Designing a minibinder against an HK97 gp10 family phage protein

An isoleucine on an exposed β-strand stands out in this site on an HK97 gp10 family protein from an uncultured Caudovirales phage, offering both a backbone for pairing and a hydrophobic side chain. All structures and binding effects described here are computed, and none has been measured.

Target sequence: MSMEFKIGFTAKTSLDQLKQVMAQVQKLPQEAYNHFKSITPIDTGNARSRTSLKSNKTIEADYPYAKRLDEGWSRQAPRGMIKPTEEFINKRIKQITGR

Starting binder, 78 residues: MVNKALEALIIIISLLFFPQESKSGKGMRLDLNKPRNKPVAEERFDRAIKALKESDDVSDEDVEEIREMFEEFLRSLD

Here is the predicted structure of the unmutated complex.
């Protein structure tokens, strides 16, 4: 994968990759939100249903015990939601940009 | 020239798409963008577009398509 990105690189191929990077970045907020929800503990007062992606590209966990879940109070998410989601985002950016 | 544009795009993504926890009075938020970096990102993008237009490597149509995609991305961040 990364070898082909570096070898055989042309102006046309480079432009196609720029377009692909932009298209993938536009999907990243939804991917991050889906990941955040997937790791939010199940059966904890509808925490997943109270999690949303806002138009300003913010993931909001709108329930009063969110901080406690994020501190690992549930064994279903011992590292919470924020930190693993940040790690997911950083990994996706590296994959998208080829870094 | 196009390699320089790709490098600029990576920098712009890093300036705009930077997750940070923020506080909400009722719960918890994870902000996915950094809107105060938007003016700097726009300036870097404008310079990259100008460099692409001055290059013989890409057509004006392709440059315009990239510009439209980037502007749409910026609008999605509000």
């Amino acid at each position: 994968m990364s070898m082909e990105f570096k070898i055989g690189f042309t102006a046309k191929t480079s432009l196609d990759q720029l377009k692909q990077v932009m298209a993938q970045v536009q999907k990243l907020p939804q991917e991050a939100y889906n990941h955040f929800k997937s790791i939010t503990p199940i059966d904890t007062g509808n925490a997943r249903s109270r999690t949303s992606l806002k138009s300003n590209k913010t993931i909001e966990a709108d329930y009063p015990y969110a901080k406690r879940l994020d501190e690992g109070w549930s064994r279903q998410a011992p590292r919470g939601m924020i930190k693993p989601t940040e790690e997911f985002i950083n990994k996706r950016i590296k994959q998208i940009t080829g870094r | 020239m196009v390699n320089k544009a790709l490098e600029a795009l990576i920098i712009i993504i890093s300036l705009l798409f930077f997750p940070q926890e923020s506080k909400s009075g009722k719960g918890m938020r994870l902000d996915l963008n950094k809107p105060r970096n938007k003016p700097v990102a726009e300036e870097r993008f404008d310079r990259a577009i100008k460099a692409l237009k001055e290059s013989d490597d890409v057509s004006d149509e392709d440059v315009e398509e990239i510009r439209e995609m980037f502007e749409e991305f910026l609008r999605s961040l509000d």

The binder pairs its short strand, residues 28 to 31, with the target strand around I59, while its first and third helices lie against the target helix carrying L18, M22 and V25. Each mutant is compared with the reference, the best design so far, initially this starting binder.

The first mutant changes F to L at loop position 17 and M to I at strand position 28, and predicted affinity holds level. Leucine largely withdraws from the target's L28, P29, I89 and I93. Isoleucine keeps the backbone hydrogen bond to target A61 and adds contact with K67, though binder E21 loses its salt bridge to that lysine. Gains and losses may cancel, and the reference stands.

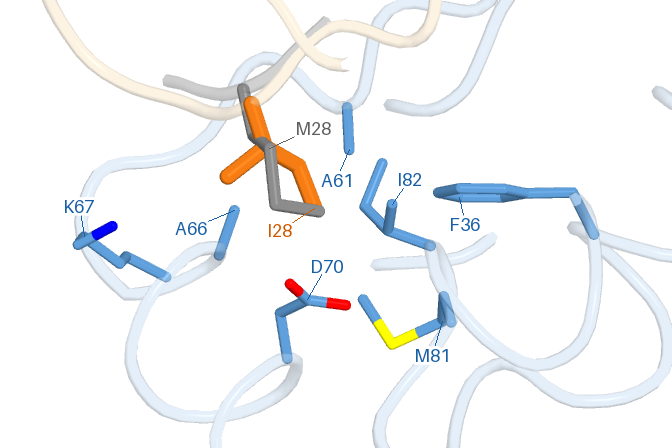
M to I at position 28 near target A61, A66, K67 and I82, with the old side chain gray, the new one orange and target residues blue. Only one of the repeated predictions is pictured each time, with dashes for its possible hydrogen bonds; some don't hold up in repeat predictions, and the text doesn't count them.

E to L at position 72, in the third helix, leaves predicted affinity about the same. Either side chain only grazes target Q26, so the leucine has little to bury itself against. It is not kept.

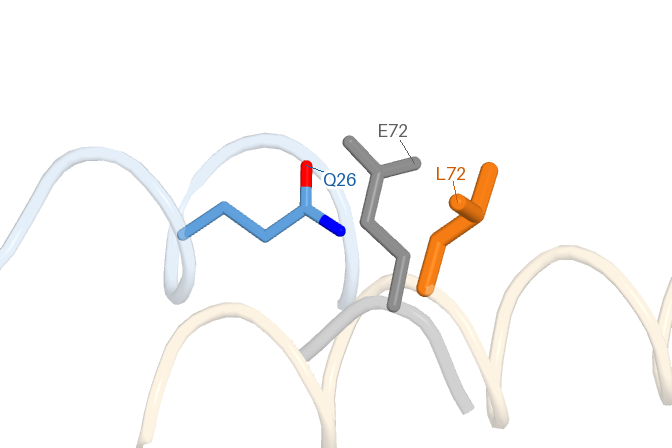
E to L at position 72, with target Q26.

With L to F at position 6, M to I at 28, D to E at 57 and L to F at 77, predicted affinity rises. In the first helix, the phenylalanine extends the old contact with target L18 to S14 and L15. On the strand, isoleucine adds target F36 and K67. Loop position 57 stays peripheral, and position 77 lets go of target K57. Broader packing at 6 and 28 is a plausible cause, though neither is tested alone. All four substitutions enter the reference.

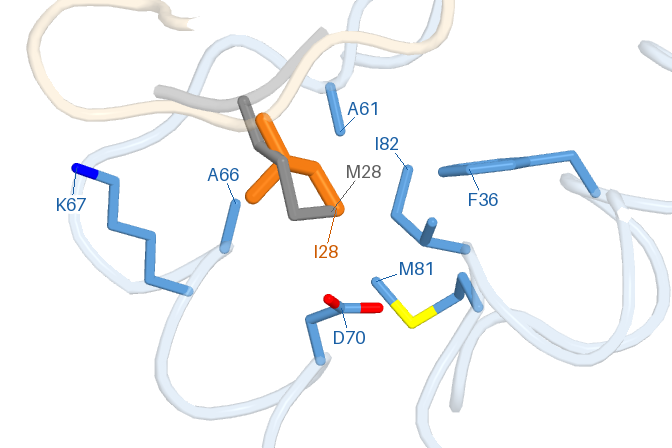
M to I at position 28, with target F36, A61, K67 and I82.

The next mutant combines F to M at 17, L to H at 30, N to S at 33 and F to I at 73. Predicted affinity falls sharply, and the complex cannot be modelled reliably. In the reference, binder L30 sits among target I59, I82, T85 and E86, and F73 covers M22 and V25. A polar histidine and a smaller isoleucine could each spoil that packing, but the cause is unresolved.

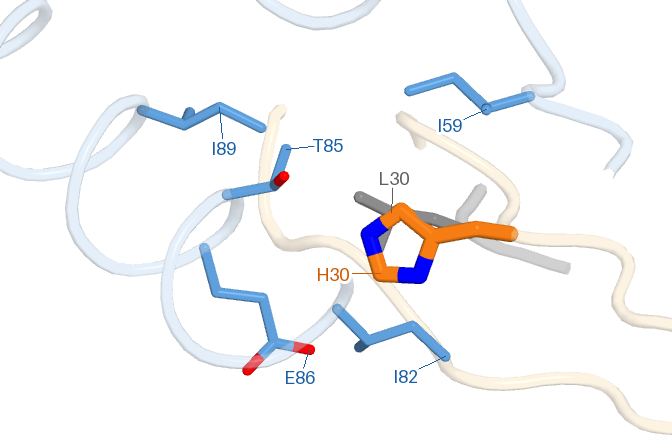
L to H at position 30, with target I59, I82, T85 and E86.

Changing D to Q at position 78, the binder's C-terminus, makes no real difference to predicted affinity. The aspartate's hydrogen bond with target K57 gives way to a glancing contact, suggesting that this exposed bond is worth little. The aspartate stays.

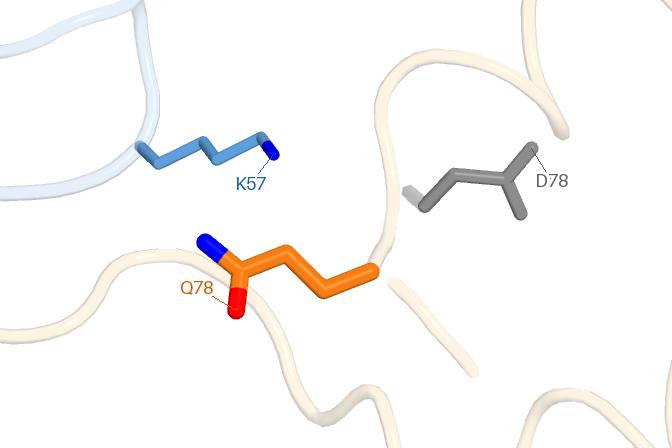
D to Q at position 78, with target K57.

I to V at 28 and L to Y at 30 together bring a large fall in predicted affinity. Both strand residues keep their backbone hydrogen bonds, but valine no longer reaches target F36 or D70. Tyrosine extends to target I89, while binder P19 loses contact with E86. Pairing alone appears insufficient, with one side chain perhaps too short and the other too bulky.

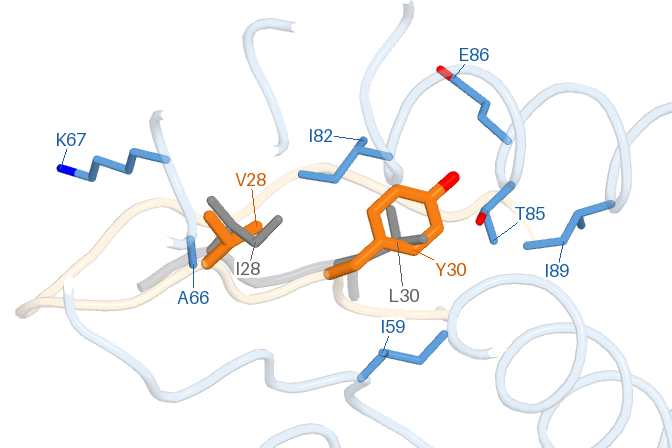
I to V at 28 and L to Y at 30, with target I59, A66, I82 and I89.

On changing L to G at position 32, just past the strand, predicted affinity falls steeply. The leucine rests against target P29, K57 and I59 and makes a backbone hydrogen bond to K57, whereas glycine holds no lasting contact. As a lone substitution, this is direct evidence that the position matters. The side chain probably both buries hydrophobic surface and steadies the backbone for bonding.

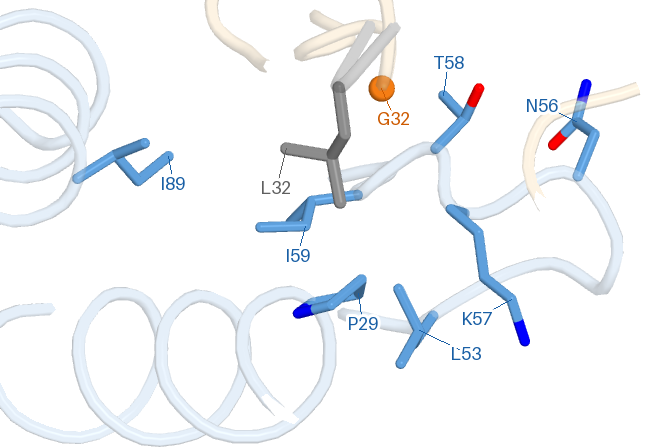
L to G at position 32, with target P29, K57 and I59.

Another mutant carries N to H at 3, F to V at 17, E to M at 21 and N to Q at 33, and its predicted affinity falls. Histidine trades a hydrogen bond to target S14 for contact with F9. Methionine still touches target I82 and removes a negative charge near D70, and glutamine settles against K57. Valine retains only target I93, abandoning L28, P29 and I89. Its short reach may contribute, although leucine also lost contacts here without a net penalty.

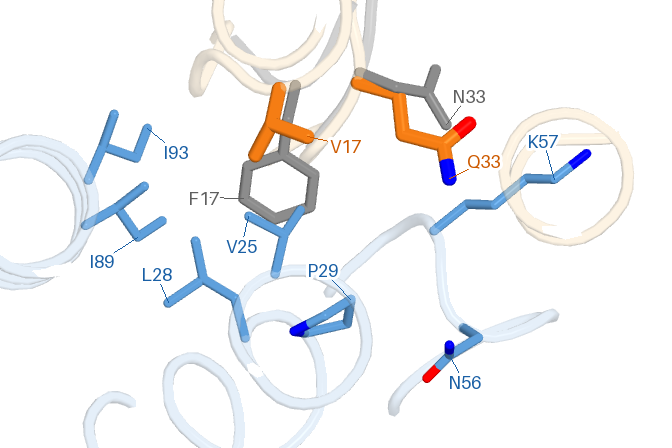
F to V at 17 and N to Q at 33, with target L28, P29, K57 and I93.

For F to Y at 6 with D to Q at 31, predicted affinity falls. Tyrosine touches the same target residues as phenylalanine, S14, L15 and L18, but glutamine loses the aspartate's hydrogen bond to target T58. Binder M69 and F70 also slip off target L18. The missing bond, or a hydroxyl beside the leucines, could be responsible.

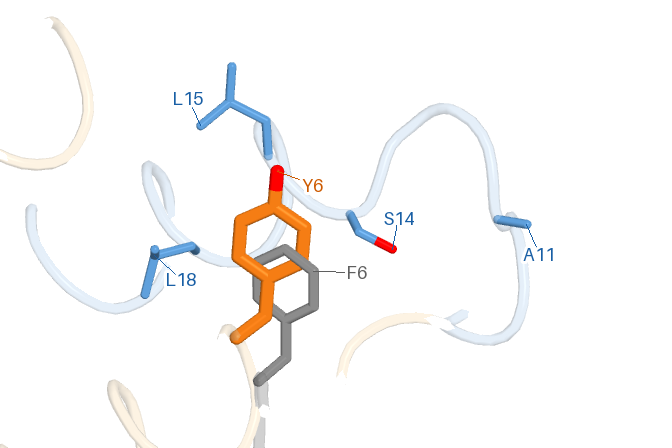
F to Y at position 6, with target S14, L15 and L18.

Combining P to L at 19, L to Y at 30, L to Q at 32 and E to W at 57 makes predicted affinity fall a long way, with no trustworthy binding geometry. The proline had rested against target E86 and I89, and the two leucines against I59. Disturbing these neighboring hydrophobic contacts seems likelier to matter than changing the peripheral position 57.

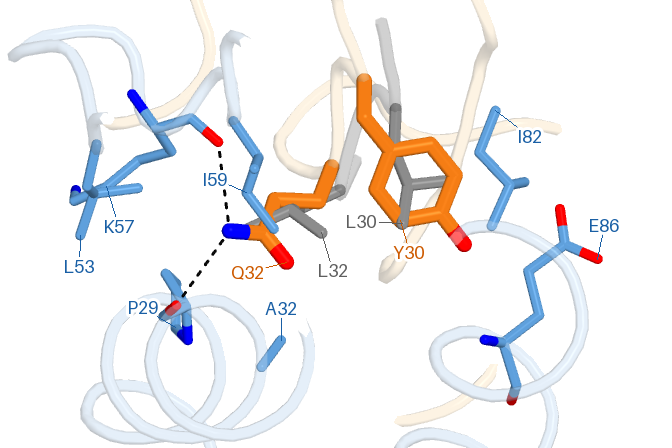
L to Y at 30 and L to Q at 32, with target P29, I59, I82 and E86.

G to S at position 25, in the loop before the strand, makes predicted affinity rise. Glycine only brushes target K67 and serine has no stable target contact, so local contacts do not explain the gain. Farther away, binder L9 regains target V21 and M22, while F6 leaves S14 and L15. Serine may restrict the loop and subtly reposition the binder. It joins the reference.

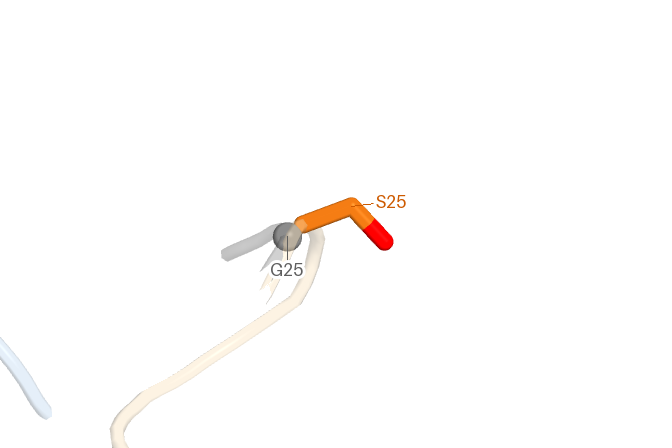
G to S at position 25, with no target residue close enough to be drawn.

When F to M at 17 accompanies M to A at 69, predicted affinity rises. Methionine keeps target L28, P29 and I89 and reaches I93, which phenylalanine misses in the current reference. Binder I13 gains I93 too. In the third helix, alanine gives up target M22 but retains K19. A flexible side chain at 17 may fit better, or trimming 69 may let the helices settle. Both are carried forward.

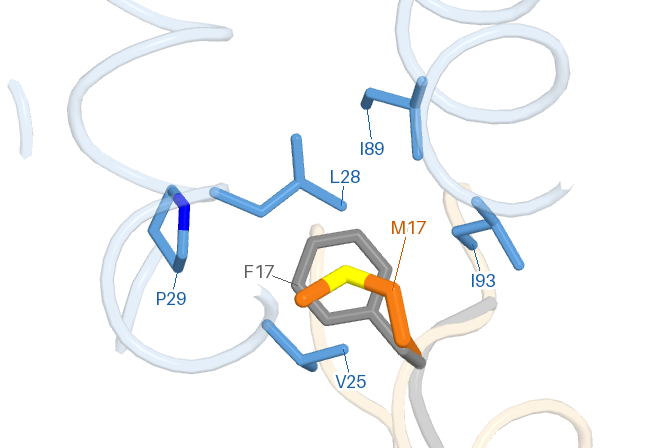
F to M at position 17, with target L28, P29, I89 and I93.

With E to W at 21, G to Y at 27, D to L at 31 and F to W at 73, predicted affinity falls heavily and the binder's placement becomes uncertain. The substitutions remove the groups that form a salt bridge to target K67 and a hydrogen bond to T58. They also add bulk near target A61 and against M22, V25 and Q26, so crowding may compound the polar losses.

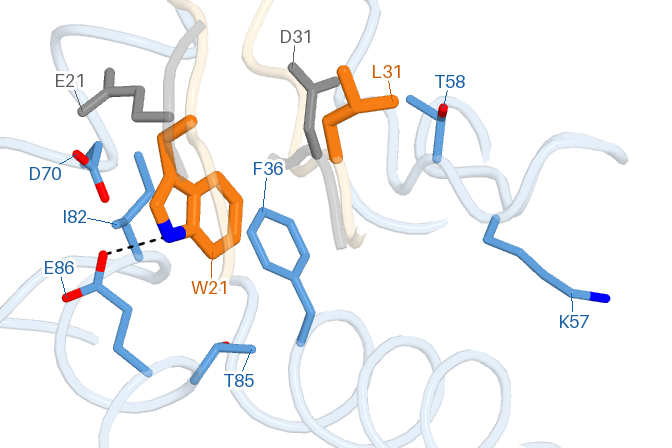
E to W at 21 and D to L at 31, with target T58, D70 and I82.

A mutant with I to L at 13, L to Q at 32, D to W at 62 and I to V at 66 sees predicted affinity fall. In the first helix, position 13 shifts from target V25 and I93 to V21 and M22. Glutamine hydrogen bonds to the backbone of target P29 and K57 but puts a polar group beside I59. In the third helix, tryptophan exchanges a salt bridge with target K12 for contacts with A11, S14 and L18, and valine swaps K19 for L18. The new contacts apparently do not repay those lost.

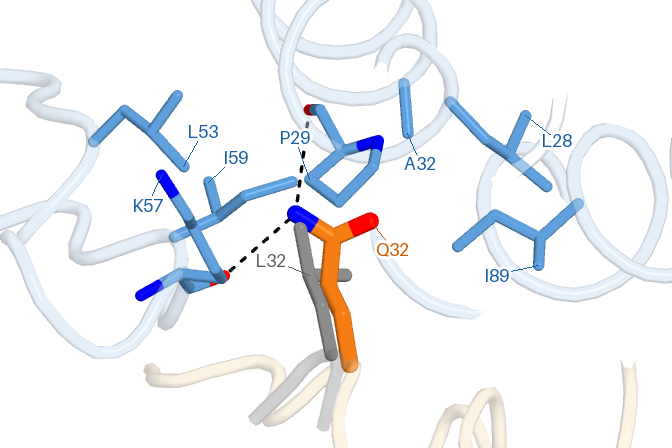
L to Q at position 32, with target P29, K57 and I59.

I to V at 13 plus D to I at 31 produces a steep fall in predicted affinity. Valine keeps target V25 but loses I93, and binder M17 loses I89 and I93 as well. Isoleucine cannot hydrogen bond to target T58. Either the thinner hydrophobic cluster or the missing bond could account for the result.

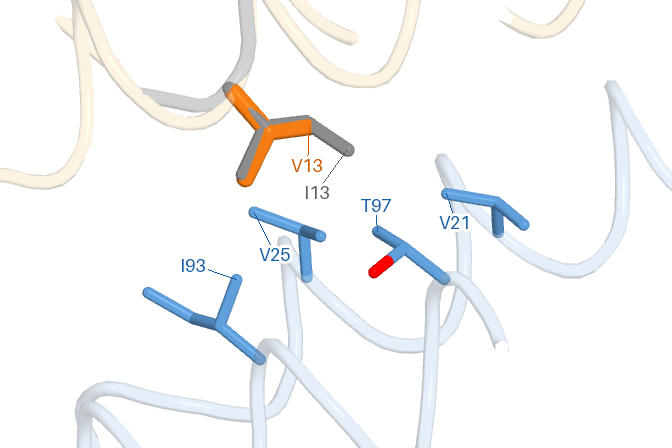
I to V at position 13, with target V21, V25 and I93.

Pairing I to V at 13 with R to K at 29 also makes predicted affinity fall sharply. Valine again misses target I93. On the strand, lysine lies along target T58 and E60 as arginine does, but without the salt bridge to E60. The repeated loss with valine suggests that position 13 needs its full length, though it is never changed alone.

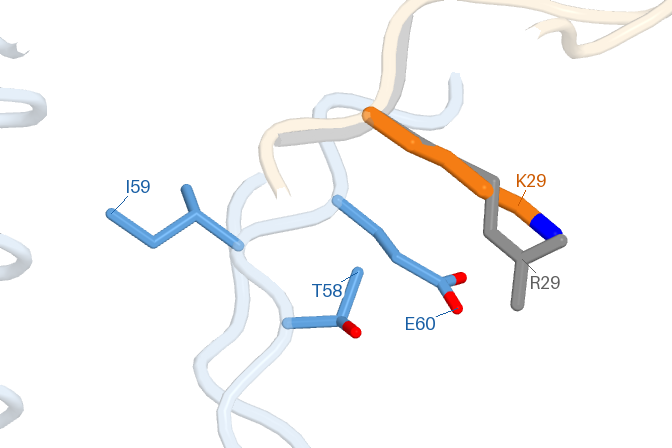
R to K at position 29, with target T58, I59 and E60.

The best design carries F6, M17, S25, I28, E57, A69 and F77. Its modelled interface is confident, and its predicted affinity is far above that of the start.

Final sequence: MVNKAFEALIIIISLLMFPQESKSSKGIRLDLNKPRNKPVAEERFDRAIKALKESDEVSDEDVEEIREAFEEFLRSFD

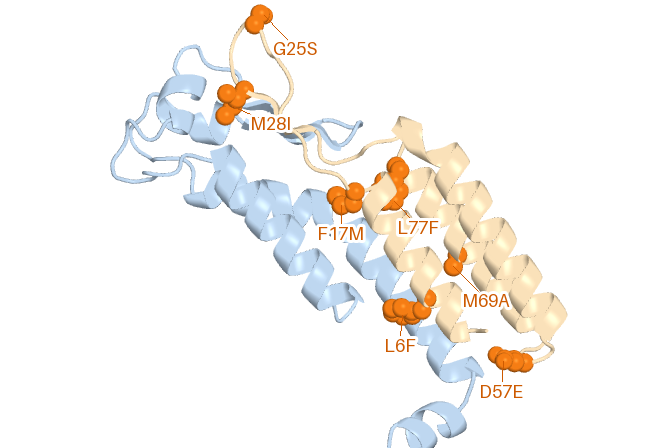
The final complex, with the target pale blue, the binder pale orange and side chains that differ from the start as orange spheres.

The predictions favor a binder that pairs with the target backbone at K57, I59 and A61 and covers the adjoining surface with well-sized aliphatic side chains: isoleucine at binder position 28 and leucines at 30 and 32, the last being the most directly supported. They also favor isoleucine at 13 and methionine at 17 reaching target I93, with phenylalanines at 6 and 73 along the L18 to V25 helix. Binder R29 facing target E60, D31 facing T58 and E21 facing K67 appear worth keeping, as does serine in the loop at 25.

The substitutions to avoid, mostly judged from combined mutants, are glycine at 32, valine at 13, 17 or 28, polar or aromatic replacements for the two leucines, and loss of the aspartate at 31. The changes tried at the peripheral positions 72 and 78 offer no predicted gain.